The target is a DUF2795 domain-containing protein from Intrasporangiaceae.

Target sequence: MTAPTTSPAHHDGQSPPAWADDLATYLGPTAFPAAHDHLAATLIQRHAPSHLLWLLATAPRHREFQSLDELVAQIGRSTTVPPGALEPS

Starting minibinder: SLLYDYDTLIINIRIDPKTGKKTAGAPLMVDTKKVRSLRGKIKFPDEYLNSLDPNTPKGKEITINLDGKDVTYVLEDADQWSPLILFFRFTKKN

Co-folded model of the target and the binder:
């Protein structure tokens, strides 16, 4: 069934990106709320792969994130620039 | 400087698909004890960046000058995000 639905059991209607699932491995609900710097330190302390630290670095630096979903959404906005241009803003 | 101990350094390297030239953005520097991070104002020589690839062995050292003091970091991990984007994590040598 491919019909669009606003069901609450459906995260977004698209497959989540692999990096979002990877972030969830290291940043559980108890990691939030947290500032950018705290999240970076947490990822390092938990030995997260370095590309997760880089993805975090693309998110706004002067913002406290209330949840993993919020962080993922912000990173997703930052990575929608044209292919091959993954610049932090 | 004395307020923070940036024990971790992440270098993000991008590879130009036309020329193969490696460039790096501002590195991520982290003080894991005081929970602080920043983008360092450090530029790396081209020859050093070109020496970093996914097969670079753990233990490779880099020495950078921070506020007039030489600080040595040791390569801990390499991560290839895509064919053109590499990450290198260093831990401060004690």
């Amino acid at each position: 069934m491919t019909a669009p639905t606003t069901s609450p059991a459906h995260h977004d209607g698209q497959s989540p990106p692999a990096w979002a699932d990877d972030l969830a491995t290291y940043l559980g609900p108890t990691a939030f709320p947290a500032a950018h710097d705290h999240l970076a330190a947490t990822l390092i302390q938990r030995h997260a792969p370095s590309h997760l630290l880089w993805l975090l670095a693309t998110a706004p630096r002067h913002r406290e994130f209330q949840s993993l979903d919020e962080l993922v959404a912000q990173i997703g906005r930052s990575t929608t620039v044209p292919p091959g241009a993954l610049e932090p803003s | 400087s004395l307020l923070y101990d940036y024990d971790t350094l992440i270098i993000n390297i991008r590879i130009d698909p036309k020329t193969g030239k490696k460039t790096a953005g501002a590195p991520l520097m982290v003080d894991t004890k005081k929970v602080r991070s920043l983008r360092g104002k450090i530029k790396f020589p081209d020859e050093y960046l070109n020496s970093l690839d996914p097969n670079t062995p753990k233990g490779k050292e880099i020495t950078i000058n921070l506020d007039g003091k030489d600080v040595t970091y040791v390569l801990e991990d390499a991560d290839q995000w895509s064919p053109l984007i590499l990450f290198f994590r260093f831990t401060k040598k004690n």

All structures and outcomes here are computed predictions about the binding interface, not measurements.

## Step 1: Phe87Ile and Arg89Leu

Do the binder substitutions Phe87Ile and Arg89Leu make association with the target less stable?

Prediction: Yes, it becomes less stable, so the starting design remains the running best.

Phe87 rests against the target's Ser50, His51 and Trp54, while Arg89 hydrogen-bonds to the backbone of target Ala48. The variant cannot be placed confidently on the target. Isoleucine lacks the aromatic face and leucine's side chain cannot hydrogen-bond, so either loss could be responsible.

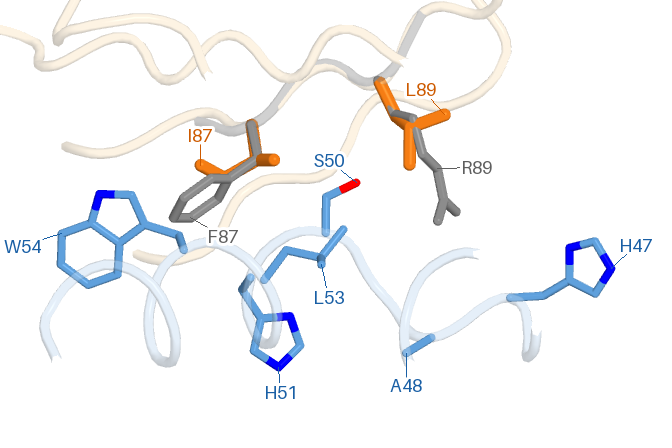
Phe87Ile and Arg89Leu overlaid on the earlier pose near target Ala48, His51 and Trp54, with old side chains gray, new ones orange and target residues blue. Here and below, any dashes link polar atoms that lie close in one sampled model; only those that persist from model to model count as bonds in the text.

## Step 2: Val35Tyr and Asp79Tyr

Is the variant with Val35Tyr and Asp79Tyr an improvement on the running best?

Prediction: No, a step backward.

Val35 sits against target Asp37 and His38, and Asp79 hydrogen-bonds to both the backbone and side chain of target His51. No reliable pose emerges with the tyrosines, whose rings may crowd the first site or disrupt the bonds at the second.

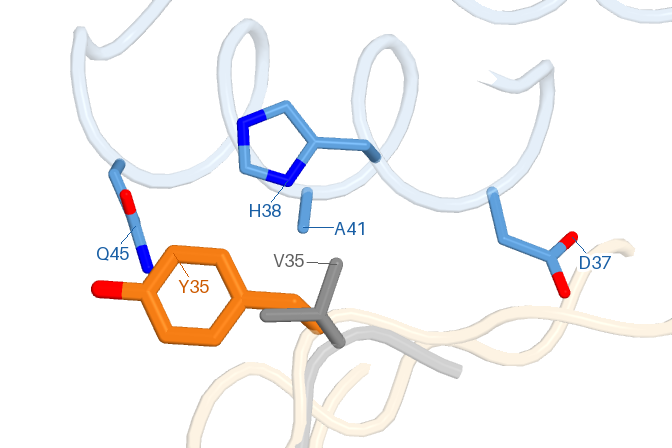
Val35Tyr overlaid on the earlier pose near target Asp37, His38 and Ala41.

## Step 3: Ile10Tyr and Val35Leu

Do Ile10Tyr and Val35Leu strengthen or weaken the complex?

Prediction: They weaken it.

Ile10, on the binder's first strand, makes a hydrophobic contact with target Leu53. Both substitutions enlarge side chains that already touch the target, so crowding is plausible, but the variant's placement is too uncertain to show it.

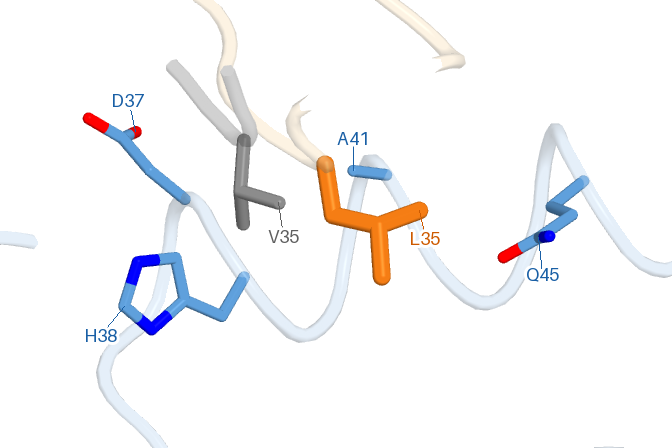
Val35Leu beside target Asp37, His38 and Ala41.

## Step 4: Ile10Phe

Does Ile10Phe sacrifice binding strength?

Prediction: Yes, a great deal of it.

Phenylalanine keeps the position facing target Leu53 hydrophobic, yet the binder no longer docks convincingly. Taken with step 3, this suggests that an aromatic ring fits poorly here.

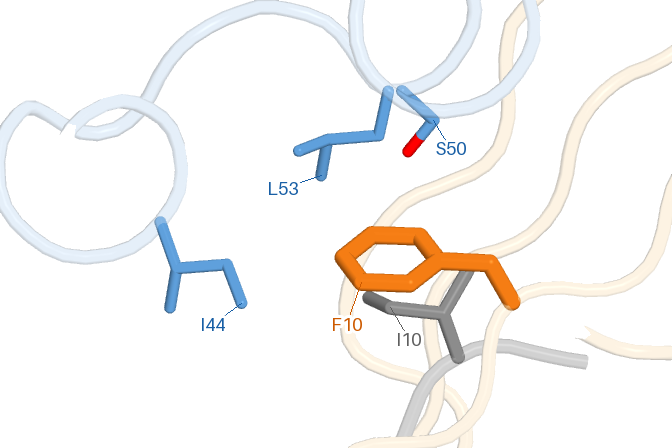
Ile10Phe beside target Ile44, Ser50 and Leu53.

## Step 5: Val30Phe

After Val30Phe, how well does this binder bind?

Prediction: Probably far less well than before.

Val30, on the binder's third strand, nestles against Ile44 on a target helix. With phenylalanine there is no dependable pose, perhaps because the ring needs more room than the gap between strand and helix allows.

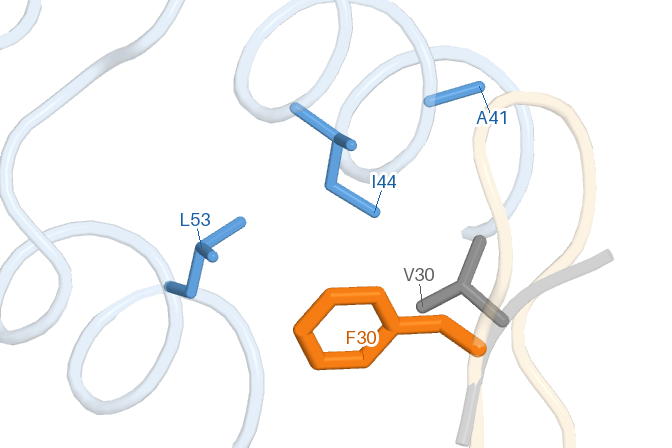
Val30Phe beside target Ala41, Ile44 and Leu53.

## Step 6: Leu2Pro and Leu28Trp

Do Leu2Pro and Leu28Trp make the association less stable?

Prediction: Yes, stability falls.

The binder's Leu2 lies in a loop without lasting target contact, while its Leu28 touches target Leu53. How the variant sits is unclear. Tryptophan may be too bulky for this spot, though the proline could also contribute.

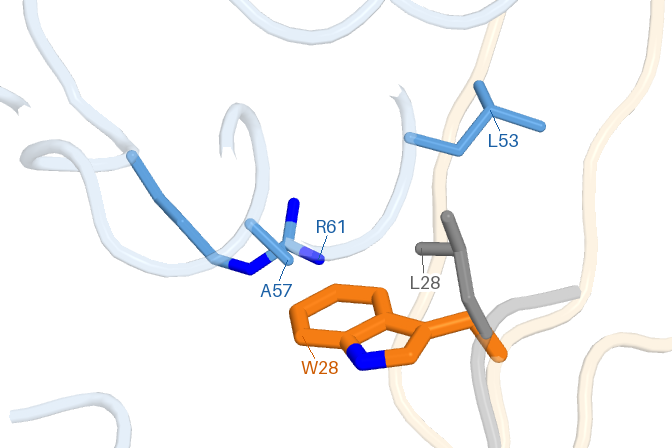
Leu28Trp overlaid on the earlier pose near target Leu53, Ala57 and Arg61.

## Step 7: Arg14Trp and Val30Ser

Do Arg14Trp and Val30Ser improve on the running best?

Prediction: No, they are a large step backward.

Arg14 only grazes target Gly84 and Ala85, and the variant has no well-defined pose. Small, polar serine would cover target Ile44 less well than Val30 does, but its effect cannot be separated from the tryptophan's.

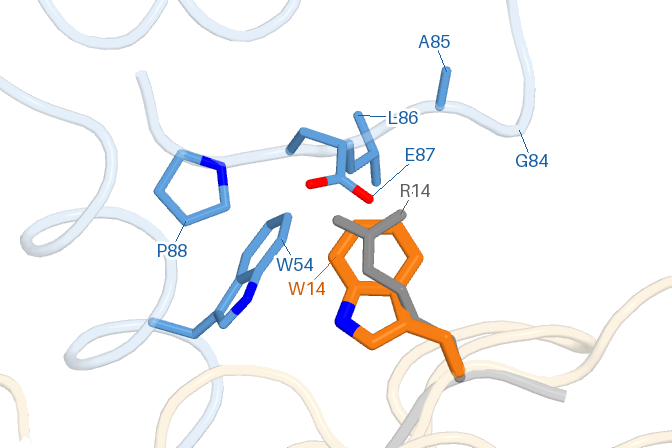
Arg14Trp overlaid on the earlier pose near target Trp54, Gly84 and Ala85.

## Step 8: Ile10Leu and Leu84Asp

Do Ile10Leu and Leu84Asp strengthen or weaken the complex?

Prediction: They strengthen it greatly, and both join the running best.

Leu10 keeps the contact with target Leu53 and also reaches the neighboring Trp54. Elsewhere, binder Thr32 gains a contact with target Ala41. Leucine is the same size as isoleucine but branches farther from the backbone, which may suit this hydrophobic patch.

Position 84, in a binder loop, has no consistent target contact before or after. Aspartate might suit the loop itself, so neither substitution can take sole credit.

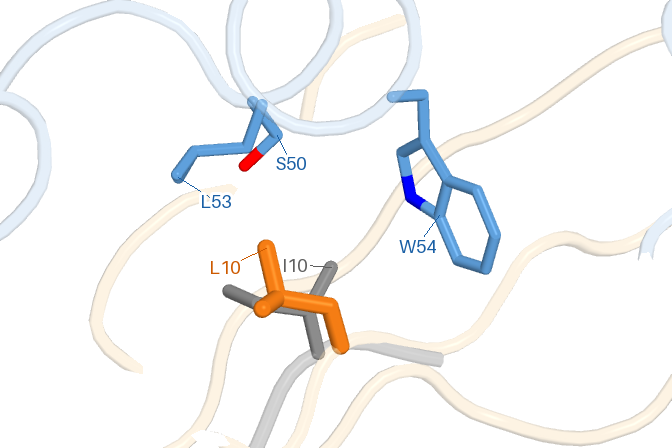
Ile10Leu beside target Ser50, Leu53 and Trp54.

## Step 9: Gly25Ile and Ser37Glu

Do Gly25Ile and Ser37Glu sacrifice binding strength?

Prediction: Yes, strength drops sharply.

Ser37, on the binder's fourth strand, makes backbone and side-chain hydrogen bonds with target Asp37 and Arg61. The variant yields no trustworthy pose. Glutamate may be repelled by that aspartate, while isoleucine may strain the binder loop at Gly25, which has no regular target contact.

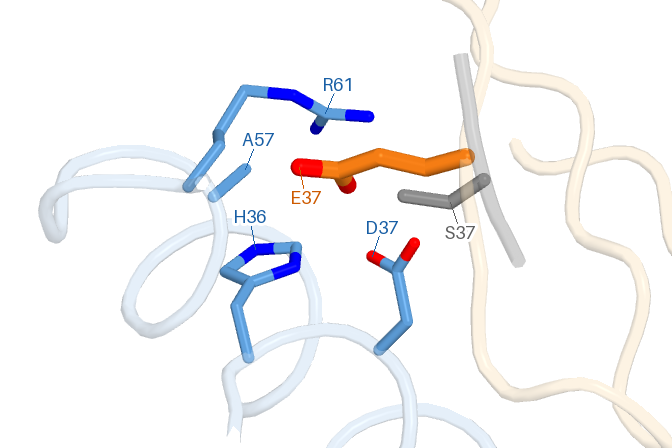
Ser37Glu overlaid on the earlier pose near target Asp37 and Arg61.

## Step 10: Ile11Tyr

How well does the binder bind after Ile11Tyr?

Prediction: Probably much less well than before.

Ile11, on the first strand, merely brushes target Trp54, and the tyrosine variant's placement is uncertain. So light a contact does not explain the loss.

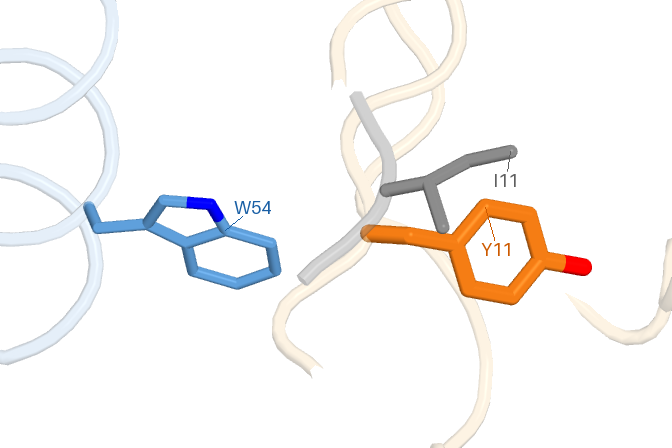
Ile11Tyr beside target Trp54.

## Step 11: Asp77Pro

Does Asp77Pro make the association less stable?

Prediction: Yes, far less stable.

Asp77, on the binder's sixth strand, hydrogen-bonds to the backbone and side chain of target Ser50. Pro77 keeps no persistent target contact. Losing those bonds probably matters, and proline may also distort the strand.

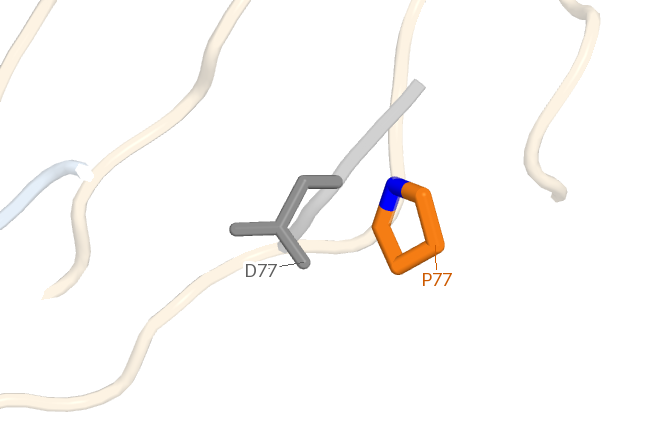
Asp77Pro with the old binder overlaid on the new pose and no target residue close enough to draw.

## Step 12: Ala26Gly

Is the Ala26Gly variant an improvement on the running best?

Prediction: No, a major setback.

Ala26 sits in a binder loop and only skims target Trp54, so contacts offer little explanation. The variant has no clear docking position, possibly because glycine loosens the loop.

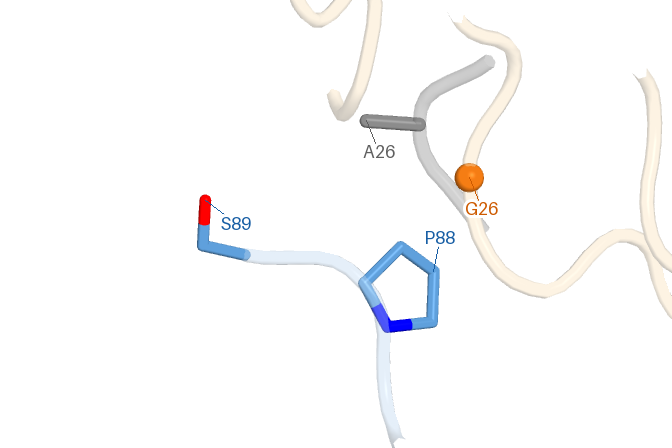
Ala26Gly overlaid on the earlier pose near target Pro88 and Ser89.

## Step 13: Thr8Asn and Arg36His

Do Thr8Asn and Arg36His strengthen or weaken the complex?

Prediction: They weaken it severely.

Thr8 leans on target Ile44, while Arg36 hardly reaches target Asp37. The new contacts cannot be assigned reliably. Asparagine lacks threonine's methyl group and may be a poorer hydrophobic partner, but either substitution could be at fault.

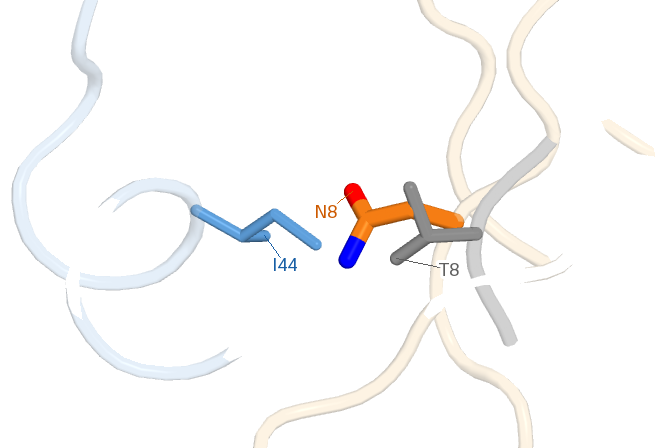
Thr8Asn overlaid on the earlier pose near target Ile44.

## Step 14: Arg36Ser

Does Arg36Ser sacrifice binding strength?

Prediction: Yes, much of it is lost.

Arginine and serine both make only glancing contact with target Asp37, so the contacts do not account for this. One possibility is that arginine's positive charge attracts the aspartate from a distance, which mostly neutral histidine in step 13 would also fail to do.

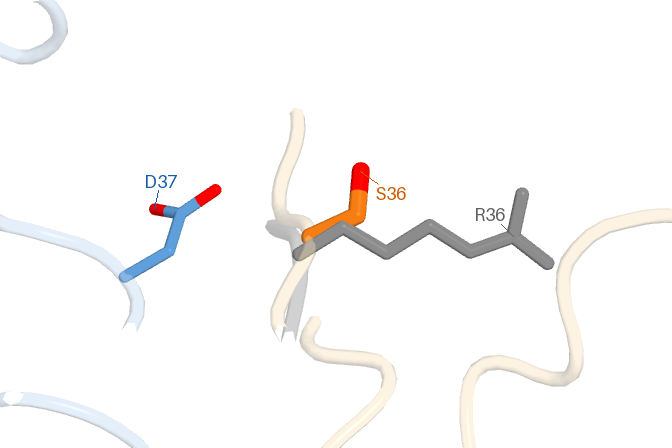
Arg36Ser beside target Asp37.

## Step 15: Ser37Val and Trp81Ile

After Ser37Val and Trp81Ile, how well does the binder bind?

Prediction: Probably far less well than the running best.

Binder Trp81 lies against target His51, Pro82 and Pro83. The variant finds no convincing pose. Isoleucine offers less packing surface, and valine lacks the hydroxyl that Ser37 presents to target Asp37 and Arg61, so both may contribute.

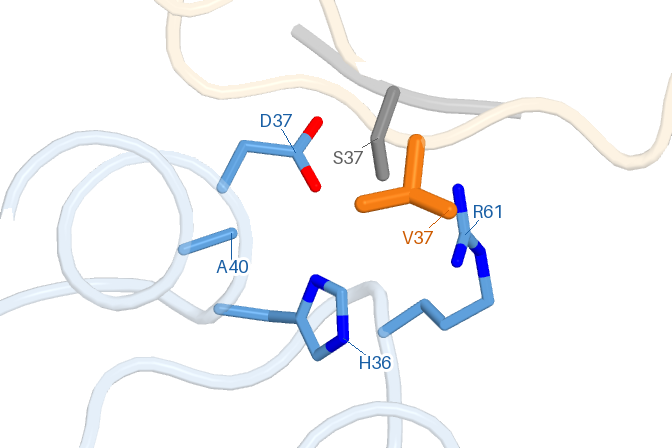
Ser37Val overlaid on the earlier pose near target Asp37 and Arg61.

## Step 16: Ser37Val

Does Ser37Val alone make the association less stable?

Prediction: Yes, much less stable.

Even with binder Trp81 intact, the pose is uncertain. Along with the glutamate in step 9, this suggests that the site beside target Asp37 and Arg61 needs a small hydrogen-bonding side chain. The separate effect of Trp81Ile remains unknown.

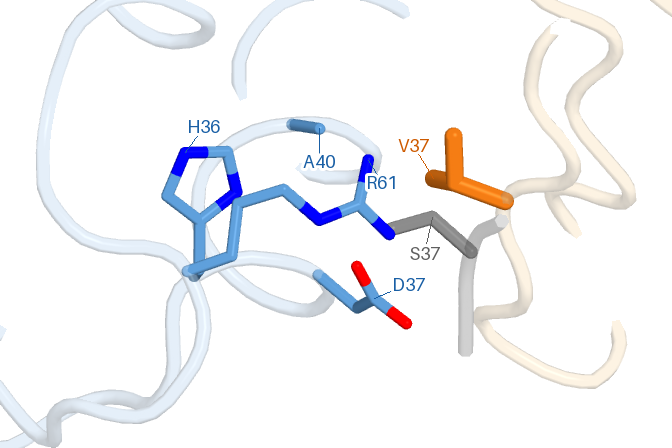
Ser37Val beside target His36, Asp37 and Arg61.

## Step 17: Leu28Tyr

Does Leu28Tyr improve on the running best?

Prediction: Yes, it is an improvement, and it is carried forward.

Going into this step, Leu28 touches target Trp54. Tyr28 instead lies against target Leu53 and Ala57 and hydrogen-bonds to target His36. Elsewhere, binder Arg89 gains a hydrogen bond to target Ser50, while binder Ser37 loses its side-chain bond to target Arg61.

Tyrosine probably suits this site by pairing a ring for packing with a hydroxyl that reaches the histidine. The tryptophan in step 6 is bulkier and has no such tip.

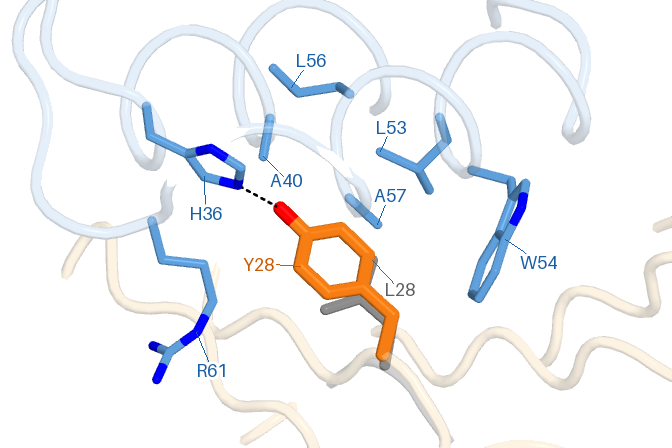
Leu28Tyr beside target His36, Leu53, Trp54 and Ala57.

## Step 18: Trp81Gln and Phe87Gln

Do Trp81Gln and Phe87Gln strengthen or weaken the complex?

Prediction: They weaken it greatly.

In the running best, Trp81 contacts target His51 and Leu55, and Phe87 contacts target His51 and Trp54. The variant cannot be positioned with confidence. Flexible, polar glutamines probably fail to replace this aromatic packing, though the two losses cannot be told apart.

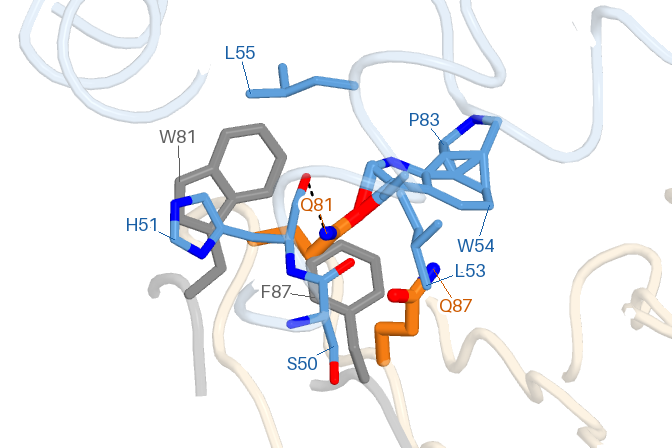
Trp81Gln and Phe87Gln beside target His51, Trp54 and Leu55.

## What this target wants

The best design carries Ile10Leu, Leu28Tyr and Leu84Asp, and is predicted to bind far better than the start.

Final sequence: SLLYDYDTLLINIRIDPKTGKKTAGAPYMVDTKKVRSLRGKIKFPDEYLNSLDPNTPKGKEITINLDGKDVTYVLEDADQWSPDILFFRFTKKN

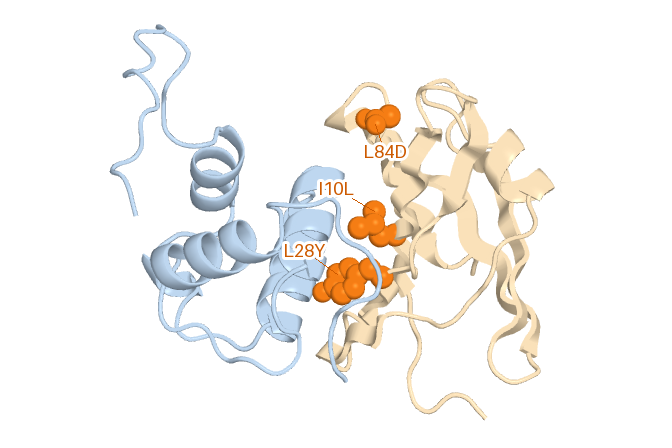
The final complex, with the target pale blue, the binder pale orange and side chains that differ from the start as orange spheres.

The predictions favor closely fitted side chains against the target's helices. Binder Leu10 covers target Leu53 and Trp54, while the binder's compact Thr8, Val30 and Thr32 surround target Ile44, and its Val35 meets target Asp37 and His38. Binder position 28 rewards tyrosine, which both packs and hydrogen-bonds to target His36.

Around this core, the favored design keeps a small Ser37 facing target Asp37 and Arg61, with its own positively charged Arg36 alongside. The binder's polar Asp77, Asp79 and Arg89 hydrogen-bond to the target stretch from Ala48 to His51, and its aromatic Trp81 and Phe87 both rest on that histidine.

The predictions disfavor aromatic rings at binder positions 10 and 30, valine at 37, serine at 36 and proline at 77. Paired substitutions also caution against glutamate at 37 and against removing both rings at 81 and 87. Even lightly contacting residues such as binder Ile11 and Ala26 appear worth keeping.